A glutamate on a helix of the target stood out at this site, hydrogen-bonded to the backbone of two consecutive residues in the starting binder's CDR2 loop. The target was a hemerythrin-like domain-containing protein from Candidatus Moranbacteria, possibly one domain of it, and the binder was a nanobody. All structures and binding outcomes here came from computation, with nothing measured in an experiment.

Target sequence: MIIPWKDEYSLGIASIDTQHKKLIGTINTLGDTLLTGSKKSDIDTAIAQMETYMKEHFFFEEEYFKTLQYDGTAEHITEHQVFLDKTKDFRTRALDEEDAMLSIEILGYLEEWFLHHVLVVDRQYVSDFQAHGIN

Starting nanobody, numbered sequentially along the chain: QVQLVESGGGLVQAGGSLRLSCAASGFTVSRSSFYWYRQAPGKEREWVAAILLFGSLTEYADSVKGRFTISRDNAKNTVYLQMNSLKPEDTAVYYCYVMRYGDYWGQGTQVTVSA

Predicted starting complex, target first:
């Protein structure tokens, strides 16, 4: 288990907290795959599964941003695209000749991204969501 | 402003030891993953060691496993690389690195290992 859930990660919005727990789960599964020396195809599959959950979470947020005309929409969507671009780069590199450091680079990126995304980026919209009855 | 400052390099005989320091300012080391790289003359920069944020997982390049140890001291806001059983091929400029939204590098510290 690479990232444990902590109560401080909760935003107080049940649907978002559920999604963040799933995201932690996909990151931890990928970490186990990377650290066990799995085949390149298994690593690519694990990254793709994580990307699927991330895109679902991003779509959920972006639909609400449009409905609520959230002021932070443009900046938040940019954060989402930067993440997806980075994971595409990781998938490409994971299928090539093995980079001795690549697995650690992937895990380090995901750990820091998760903390920043949950504790800083997503927290910025909490009051706007709650003001419109999204709890 | 994020800054990384390496120190502790020098000249050492083969079989000797050195401890490199990477002092961080502008952020806390307890919230970041850290990496050591090195660059020998005429060669590309190569990864040496990493210490990750959660669980303090450490990993090393095959060429240094069992000889080098990366660690962090949160109270001093510093990351270390303990280098034991040094070989002439370890001669390089050593850089610390953090991947915080801009790829921050230190200026490097020279390690020279004589036969």
């Amino acid at each position: 288990m690479i990232i444990p859930w902590k109560d401080e990660y909760s935003l107080g919005i049940a649907s978002i907290d559920t999604q963040h727990k799933k995201l932690i789960g996909t990151i931890n599964t990928l970490g186990d795959t990377l650290l066990t020396g799995s085949k390149k195809s298994d690593i690519d599959t694990a990254i793709a599964q994580m990307e699927t959950y991330m895109k679902e979470h991003f779509f959920f947020e972006e639909e609400y941003f449009k409905t609520l005309q959230y002021d932070g929409t443009a900046e938040h969507i940019t954060e989402h695209q930067v993440f997806l671009d980075k994971t595409k780069d990781f998938r490409t590199r994971a299928l090539d000749e093995e980079d001795a450091m690549l697995s650690i680079e992937i895990l380090g990126y995901l750990e820091e991204w998760f903390l920043h995304h949950v504790l800083v980026v997503d927290r910025q919209y909490v009051s706007d969501f709650q003001a419109h009855g999204i709890n | 402003q994020v800054q990384l400052v390496e120190s502790g390099g020098g000249l050492v005989q083969a079989g000797g030891s050195l401890r490199l320091s990477c002092a961080a300012s502008g952020f806390t080391v307890s919230r970041s993953s850290f990496y050591w790289y090195r660059q020998a003359p005429g060669k590309e920069r190569e990864w040496v060691a990493a210490i990750l944020l959660f669980g303090s997982l450490t990993e090393y390049a095959d060429s240094v496993k069992g000889r080098f140890t990366i660690s962090r001291d949160n109270a001093k806001n510093t990351v270390y690389l303990q280098m034991n059983s040094l070989k002439p091929e370890d001669t390089a400029v050593y850089y610390c690195y953090v991947m915080r939204y801009g790829d921050y590098w230190g200026q490097g510290t020279q390690v020279t290992v004589s036969a």

That glutamate was target Glu111, held by binder Leu53 and Phe54. Binder Ser33 hydrogen-bonded to target Glu112, and binder Tyr101 to target His116. Much of the remaining interface was hydrophobic, involving the target's Met101, Ile104, Leu107, Leu115 and N-terminal loop. Each trial changed two binder residues and was compared with the reference, the best design up to that point.

Trial 1 was S32T/L52G, and the predicted annotation was much worse binding. Binder Ser32 in CDR1 had only grazed target Glu112, whereas Leu52 in CDR2 had packed against target Ile104 and Leu107. The variant had no reliable pose. Glycine removes that hydrophobic side chain and loosens the backbone, which made L52G the likelier cause, though unproven.

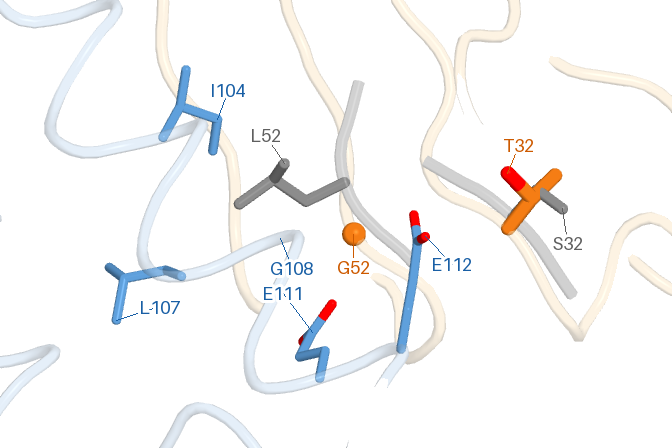
L52G and S32T near target Ile104, Leu107 and Glu112, with old side chains gray, new ones orange and target residues blue. Each close-up shows one of several predicted models, with close polar atoms joined by dashes; the description keeps to bonds found in a majority of the models.

In trial 2, the likely effect of Y35R/F54N was much weaker predicted binding. Binder Tyr35 in CDR1 had rested on target Met101, and Phe54 had covered target Ile2, Ile3, Pro4, Glu111 and Leu115. No convincing complex emerged. Both changes put polar groups where aromatic rings had met largely nonpolar surface, so either could have been responsible.

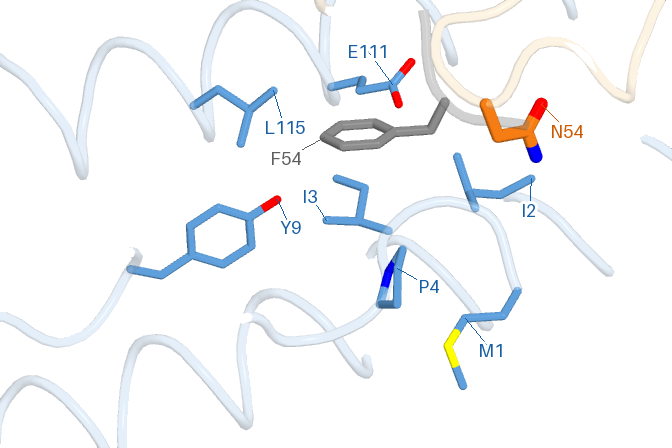
F54N beside target Ile2, Ile3, Pro4, Glu111 and Leu115.

A quick pass on trial 3, L52K/E59D, predicted a large loss of binding. Both CDR2 residues had packed on target Ile104, and the variant could not be placed with confidence. Lysine would bring a charge into a hydrophobic patch, while aspartate offers less reach than glutamate.

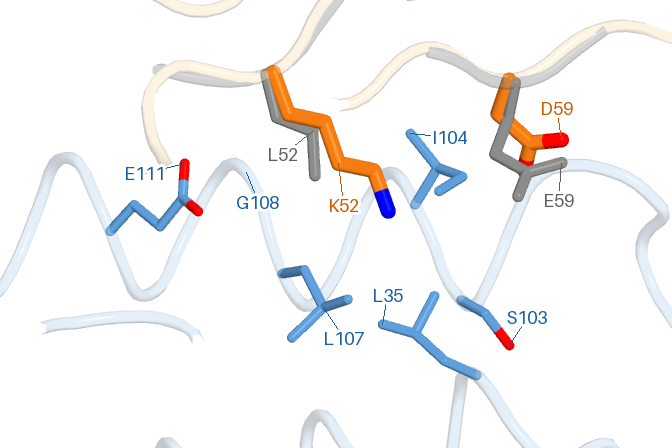
L52K and E59D, laid onto the earlier design's pose, near target Ile104 and Leu107.

Trial 4, L57R/R100Y, was annotated as binding far better in the model. Position 57 in CDR2 packed on target Leu35 both before and after. In CDR3, Arg100 had scarcely reached target Glu112, but Tyr100 lay against target Tyr109, Glu112, Trp113 and His116. A ring nestled among aromatic neighbours was a plausible source of the gain, although the changes were not separated. Binder Arg31 also picked up target Leu115, and framework Trp47 reached target Ile104. This design became the reference.

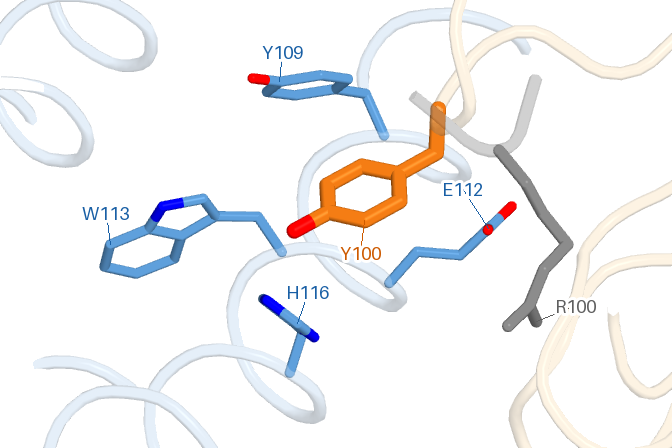
R100Y among target Tyr109, Glu112, Trp113 and His116.

The expected effect of S32T/R57L in trial 5 was weaker binding. Binder Thr32 brushed target Glu112 as serine had, while the restored Leu57 made only faint contact with target Leu35. Binder Arg31 lost target Leu115, and Phe54 gained it. These modest shifts did not settle which change cost more.

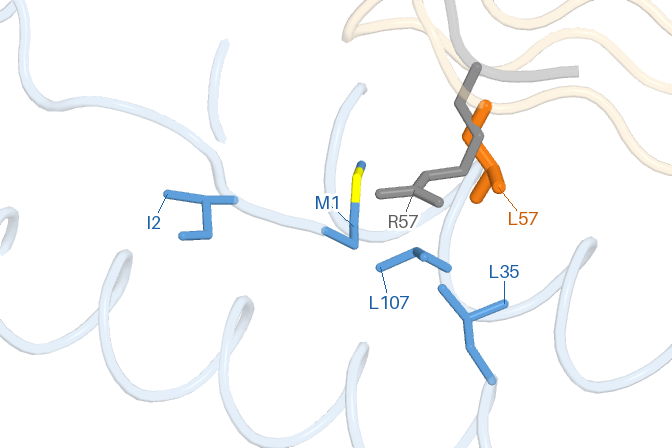
R57L near target Ile2, Leu35 and Leu107.

On a quick pass, S32Y/F54N in trial 6 was predicted to hurt binding badly. Binder Phe54 had packed on target Ile3 and Glu111, and Ser32 had sat at the edge of target Glu112. This was the second design with Asn54 to lack a credible pose, suggesting a need for the ring, though a bulky Tyr32 might also have crowded the site.

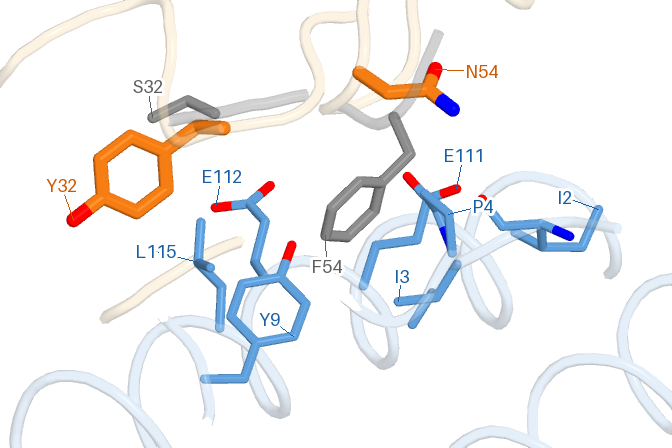
F54N and S32Y, laid onto the earlier design's pose, near target Ile3, Glu111 and Glu112.

The annotation for trial 7, G55K/E59F, was better predicted binding. In CDR2, Gly55 had made no steady contact, and Lys55 lightly touched target Met1 and Ile2. Phe59 kept the glutamate's contact with target Ile104 and added target Leu34, probably suiting these aliphatic side chains better than a carboxylate did. Binder Tyr37 gained a hydrogen bond to target Glu105 and binder Asp103 a salt bridge to target Lys86, while Arg57 stopped packing on target Leu35. Both changes went into the reference.

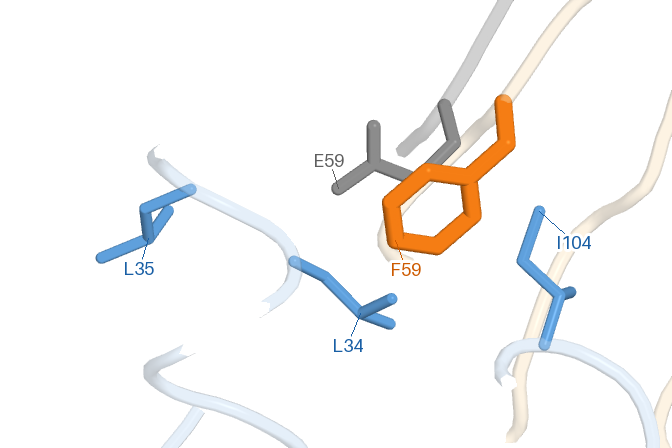
E59F beside target Leu34, Leu35 and Ile104.

For trial 8, the modelled effect of S32G/D103G was that binding got weaker. Binder Gly32 lost the marginal touch on target Glu112, and Gly103 in CDR3 gave up the salt bridge to target Lys86. Binder Arg31, Leu53 and Met99 also shed packing contacts. The missing charge pair may have mattered, as may the added flexibility of two glycines.

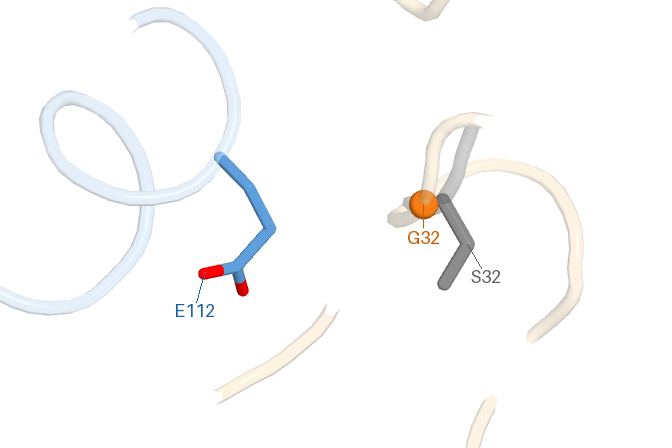
S32G next to target Glu112.

A quick pass over Y35W/L52H, trial 9, predicted harm to binding. Binder Trp35 packed on target Ile104 and Glu105 in place of Met101. His52 kept the leucine's partners, added target Gly108 and Glu111, and hydrogen-bonded to the backbone of target Ile104. However, binder Tyr37 lost its bond to target Glu105, and Phe59 slid from target Leu34 to Leu35. The larger rings may have gained their contacts by displacing useful neighbours.

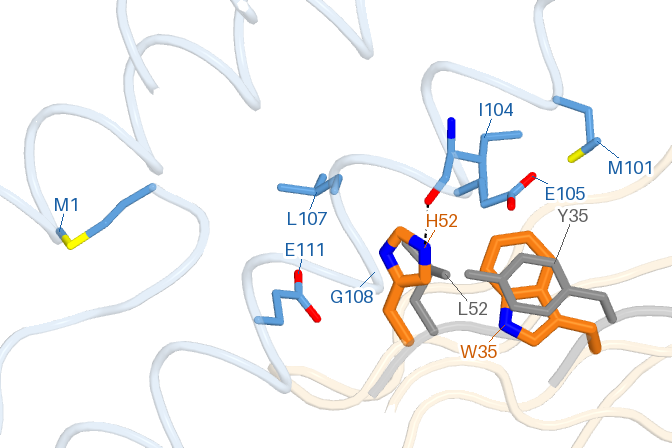
L52H and Y35W near target Met101, Ile104, Glu105 and Leu107.

Trial 10, L52Y/K55N, was annotated as a far worse binder in the prediction. Binder Tyr52 reached beyond target Ile104 and Leu107 to Met1 and Gly108, and also bonded to the Ile104 backbone. Asn55 only skimmed target Ile2. Binder Leu53 lost its backbone hydrogen bond to target Glu111, and Phe59 lost target Leu34, suggesting that a ring at 52 pushed CDR2 out of its seat.

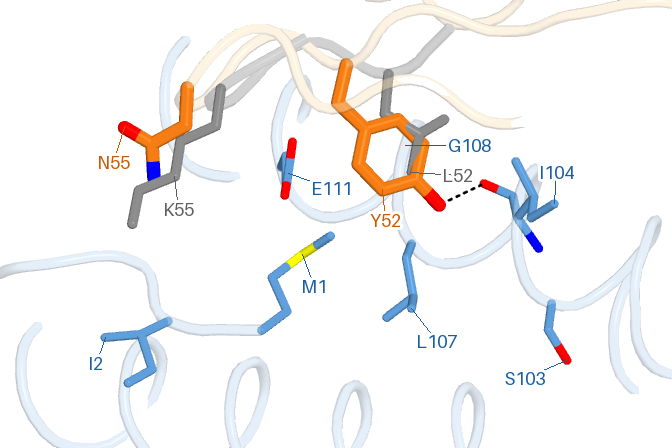
L52Y and K55N near target Met1, Ile2, Ile104 and Leu107.

In trial 11, the expected effect of R57Q/Y97W was stronger binding. Binder Arg57 had hydrogen-bonded to the backbone of target Gly31, while Gln57 just brushed target Ile2 and Leu35. In CDR3, Tyr97 had hardly met target Lys86, and the broader Trp97 packed on target Glu105. Binder Leu52 added target Gly108, Lys55 settled on target Ile2, and Tyr101 bonded to target His116. The salt bridge from binder Asp103 disappeared, so it was apparently dispensable. Better seating across the interface may have explained the gain, and the pair was carried forward as the reference.

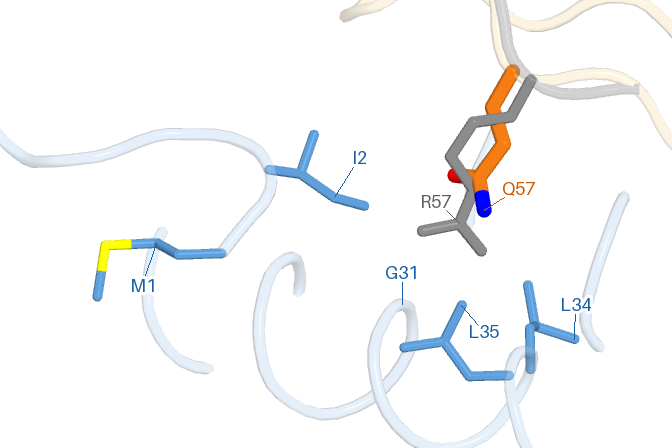
R57Q near target Ile2, Gly31 and Leu35.

A quick pass on R31Y/L53N in trial 12 predicted a severe drop in binding. Binder Arg31 in CDR1 had packed on target Leu115 and His116, with a backbone hydrogen bond to the latter. Tyr31 met target Leu115 and Leu119 but left His116. Asn53 kept the backbone bond to target Glu111 yet lost the leucine's packing on target Glu111, Glu112 and Leu115. Binder Leu52 also came off target Ile104 and Gly108. Keeping that backbone bond was evidently not enough.

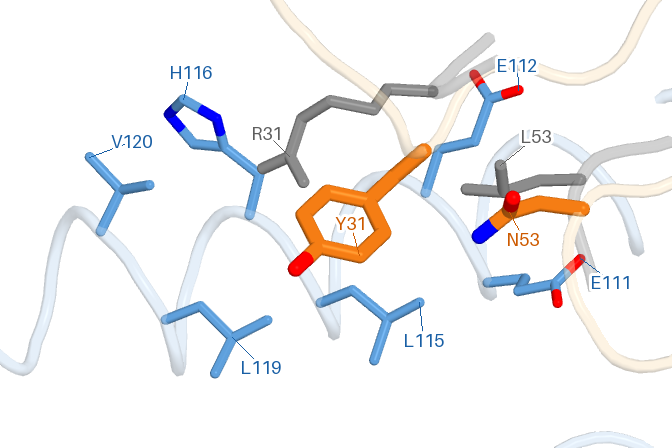
R31Y and L53N near target Glu111, Leu115, His116 and Leu119.

The annotation for F59I/Y101F in trial 13 was about the same predicted binding. Binder Ile59 covered target Leu34 and Ile104 as phenylalanine had. Phe101, lacking the hydroxyl, packed on target His116 instead of hydrogen-bonding to it, and binder Leu52 lost some packing. Unless the effects cancelled, neither an aromatic ring at 59 nor the hydroxyl at 101 was essential. The reference stayed in place.

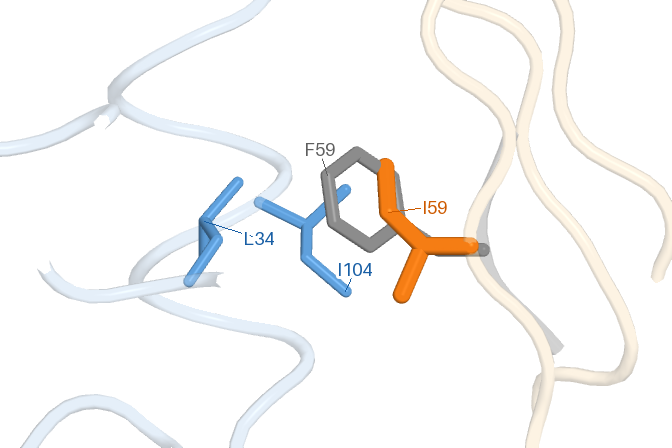
F59I against target Leu34 and Ile104.

The likely effect of Y35M/L53K in trial 14 was far weaker computed binding. Binder Tyr35 had packed on target Met101, and Leu53 on target Glu111, Glu112 and Leu115. No dependable pose was found. Lysine might have seemed a match for the two glutamates, but any attraction apparently failed to offset the loss of the leucine, the tyrosine or both.

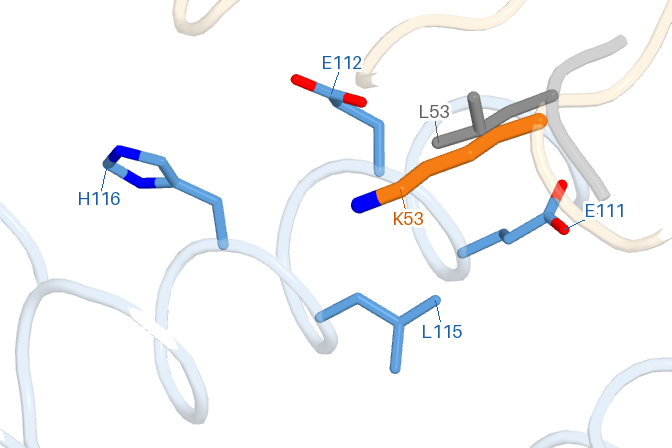
L53K near target Glu111, Glu112 and Leu115.

On a quick pass, trial 15, K55E/Y100H, was predicted to hurt binding greatly. Binder Lys55 had bonded to the backbone of target Met1 and packed on Ile2, whereas Glu55 merely grazed Ile2. The smaller, more polar His100 left target Tyr109, Trp113 and His116, keeping only a faint touch on Glu112. Binder Arg31 and Tyr37 lost their hydrogen bonds too. The result fitted an important role for Tyr100, although the charge reversal at 55 could have contributed.

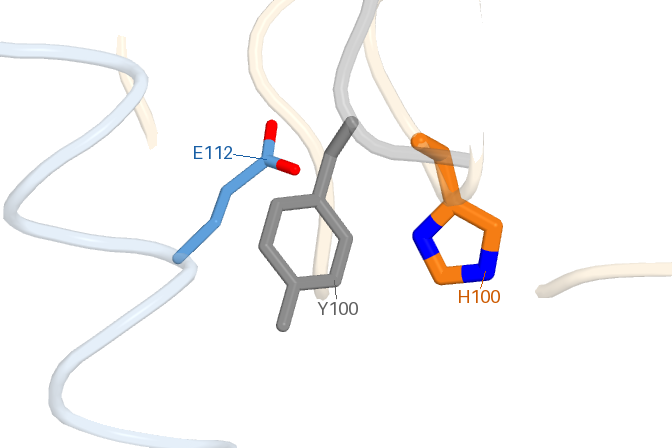
Y100H near target Glu112, with the old binder laid onto the new pose.

Trial 16, S32T/F59E, was annotated as binding much worse in the model. Binder Thr32 now packed on target Glu112, but Glu59 held only target Ile104 and lost Leu34. Binder Arg31 withdrew from target Leu115 and Leu115's neighbour His116. A charge had returned to a hydrophobic patch, yet Thr32 remained a suspect too, since Arg31 had also lost packing in trial 5.

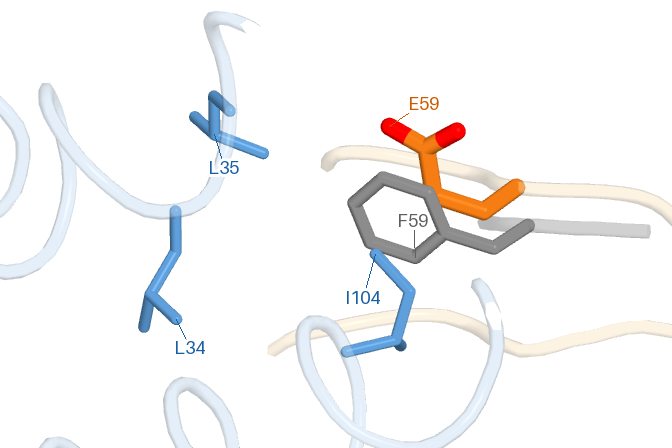
F59E beside target Leu34, Leu35 and Ile104.

The predicted effect of F59Y/Y101G in trial 17 was weaker binding. Binder Tyr59 preserved the packing on target Leu34 and Ile104, while Gly101 had no lasting contact in place of the bond to target His116. Losing the ring at 101 was the more visible cause, though a cost from the new hydroxyl at 59 could not be excluded.

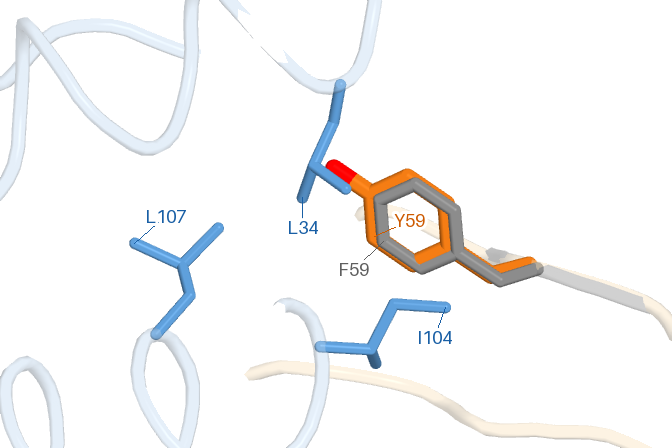
F59Y near target Leu34, Ile104 and Leu107.

A quick pass on trial 18, F59H/Y101F, predicted reduced binding. Binder Phe101 again packed on target His116, but His59 touched target Ile104 without Leu34. Binder Arg31 lost target His116, and Tyr37 lost its bond to target Glu105. This design differed from trial 13 only at position 59, so histidine fared worse there than isoleucine, probably because it is more polar.

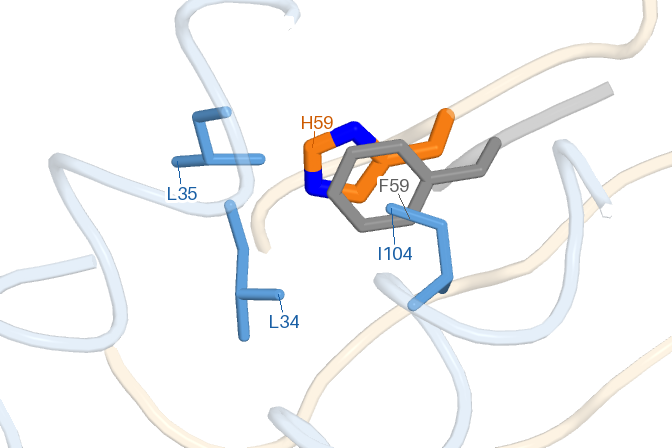
F59H near target Leu34, Leu35 and Ile104.

The best design overall was that of trial 11, carrying G55K/L57Q/E59F/Y97W/R100Y relative to the start. It had a confidently modelled interface and was predicted to bind far better than the starting nanobody.

Final sequence: QVQLVESGGGLVQAGGSLRLSCAASGFTVSRSSFYWYRQAPGKEREWVAAILLFKSQTFYADSVKGRFTISRDNAKNTVYLQMNSLKPEDTAVYYCWVMYYGDYWGQGTQVTVSA

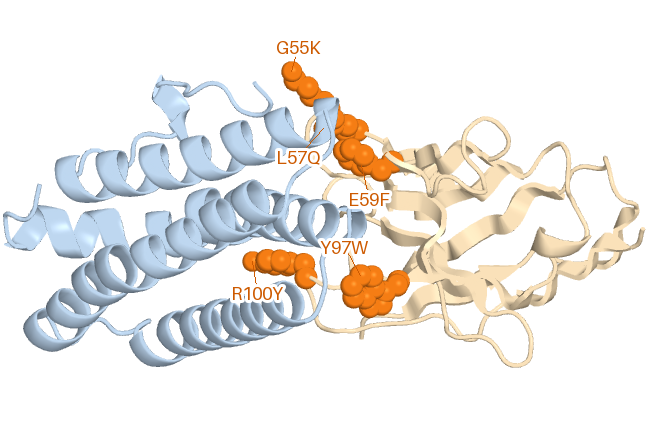
The whole final complex, with the target pale blue, the binder pale orange and side chains that differ from the start as orange spheres.

The predictions favored a binder that covered the target's nonpolar patches while keeping its CDR2 backbone bonded to target Glu111. In that loop they preferred Leu52 on target Ile104 and Leu107, Leu53 by target Leu115, and Phe54 against the target's N-terminal isoleucines. Binder position 59 did best with phenylalanine or isoleucine spanning target Leu34 and Ile104. In CDR3, the favored set was Tyr100 among target Tyr109, Trp113 and His116, an aromatic ring at 101 by target His116, and Trp97 on target Glu105. Binder Arg31, Ser32, Tyr35 and Lys55 were worth keeping, with the caution that changes came in pairs and most single preferences were inferred. The predictions disfavored polar or charged replacements at binder positions 53, 54 and 59, a charge or bulky ring at 52, and glycine in place of a contacting side chain. Extra contacts did not pay when they came with the loss of established ones nearby.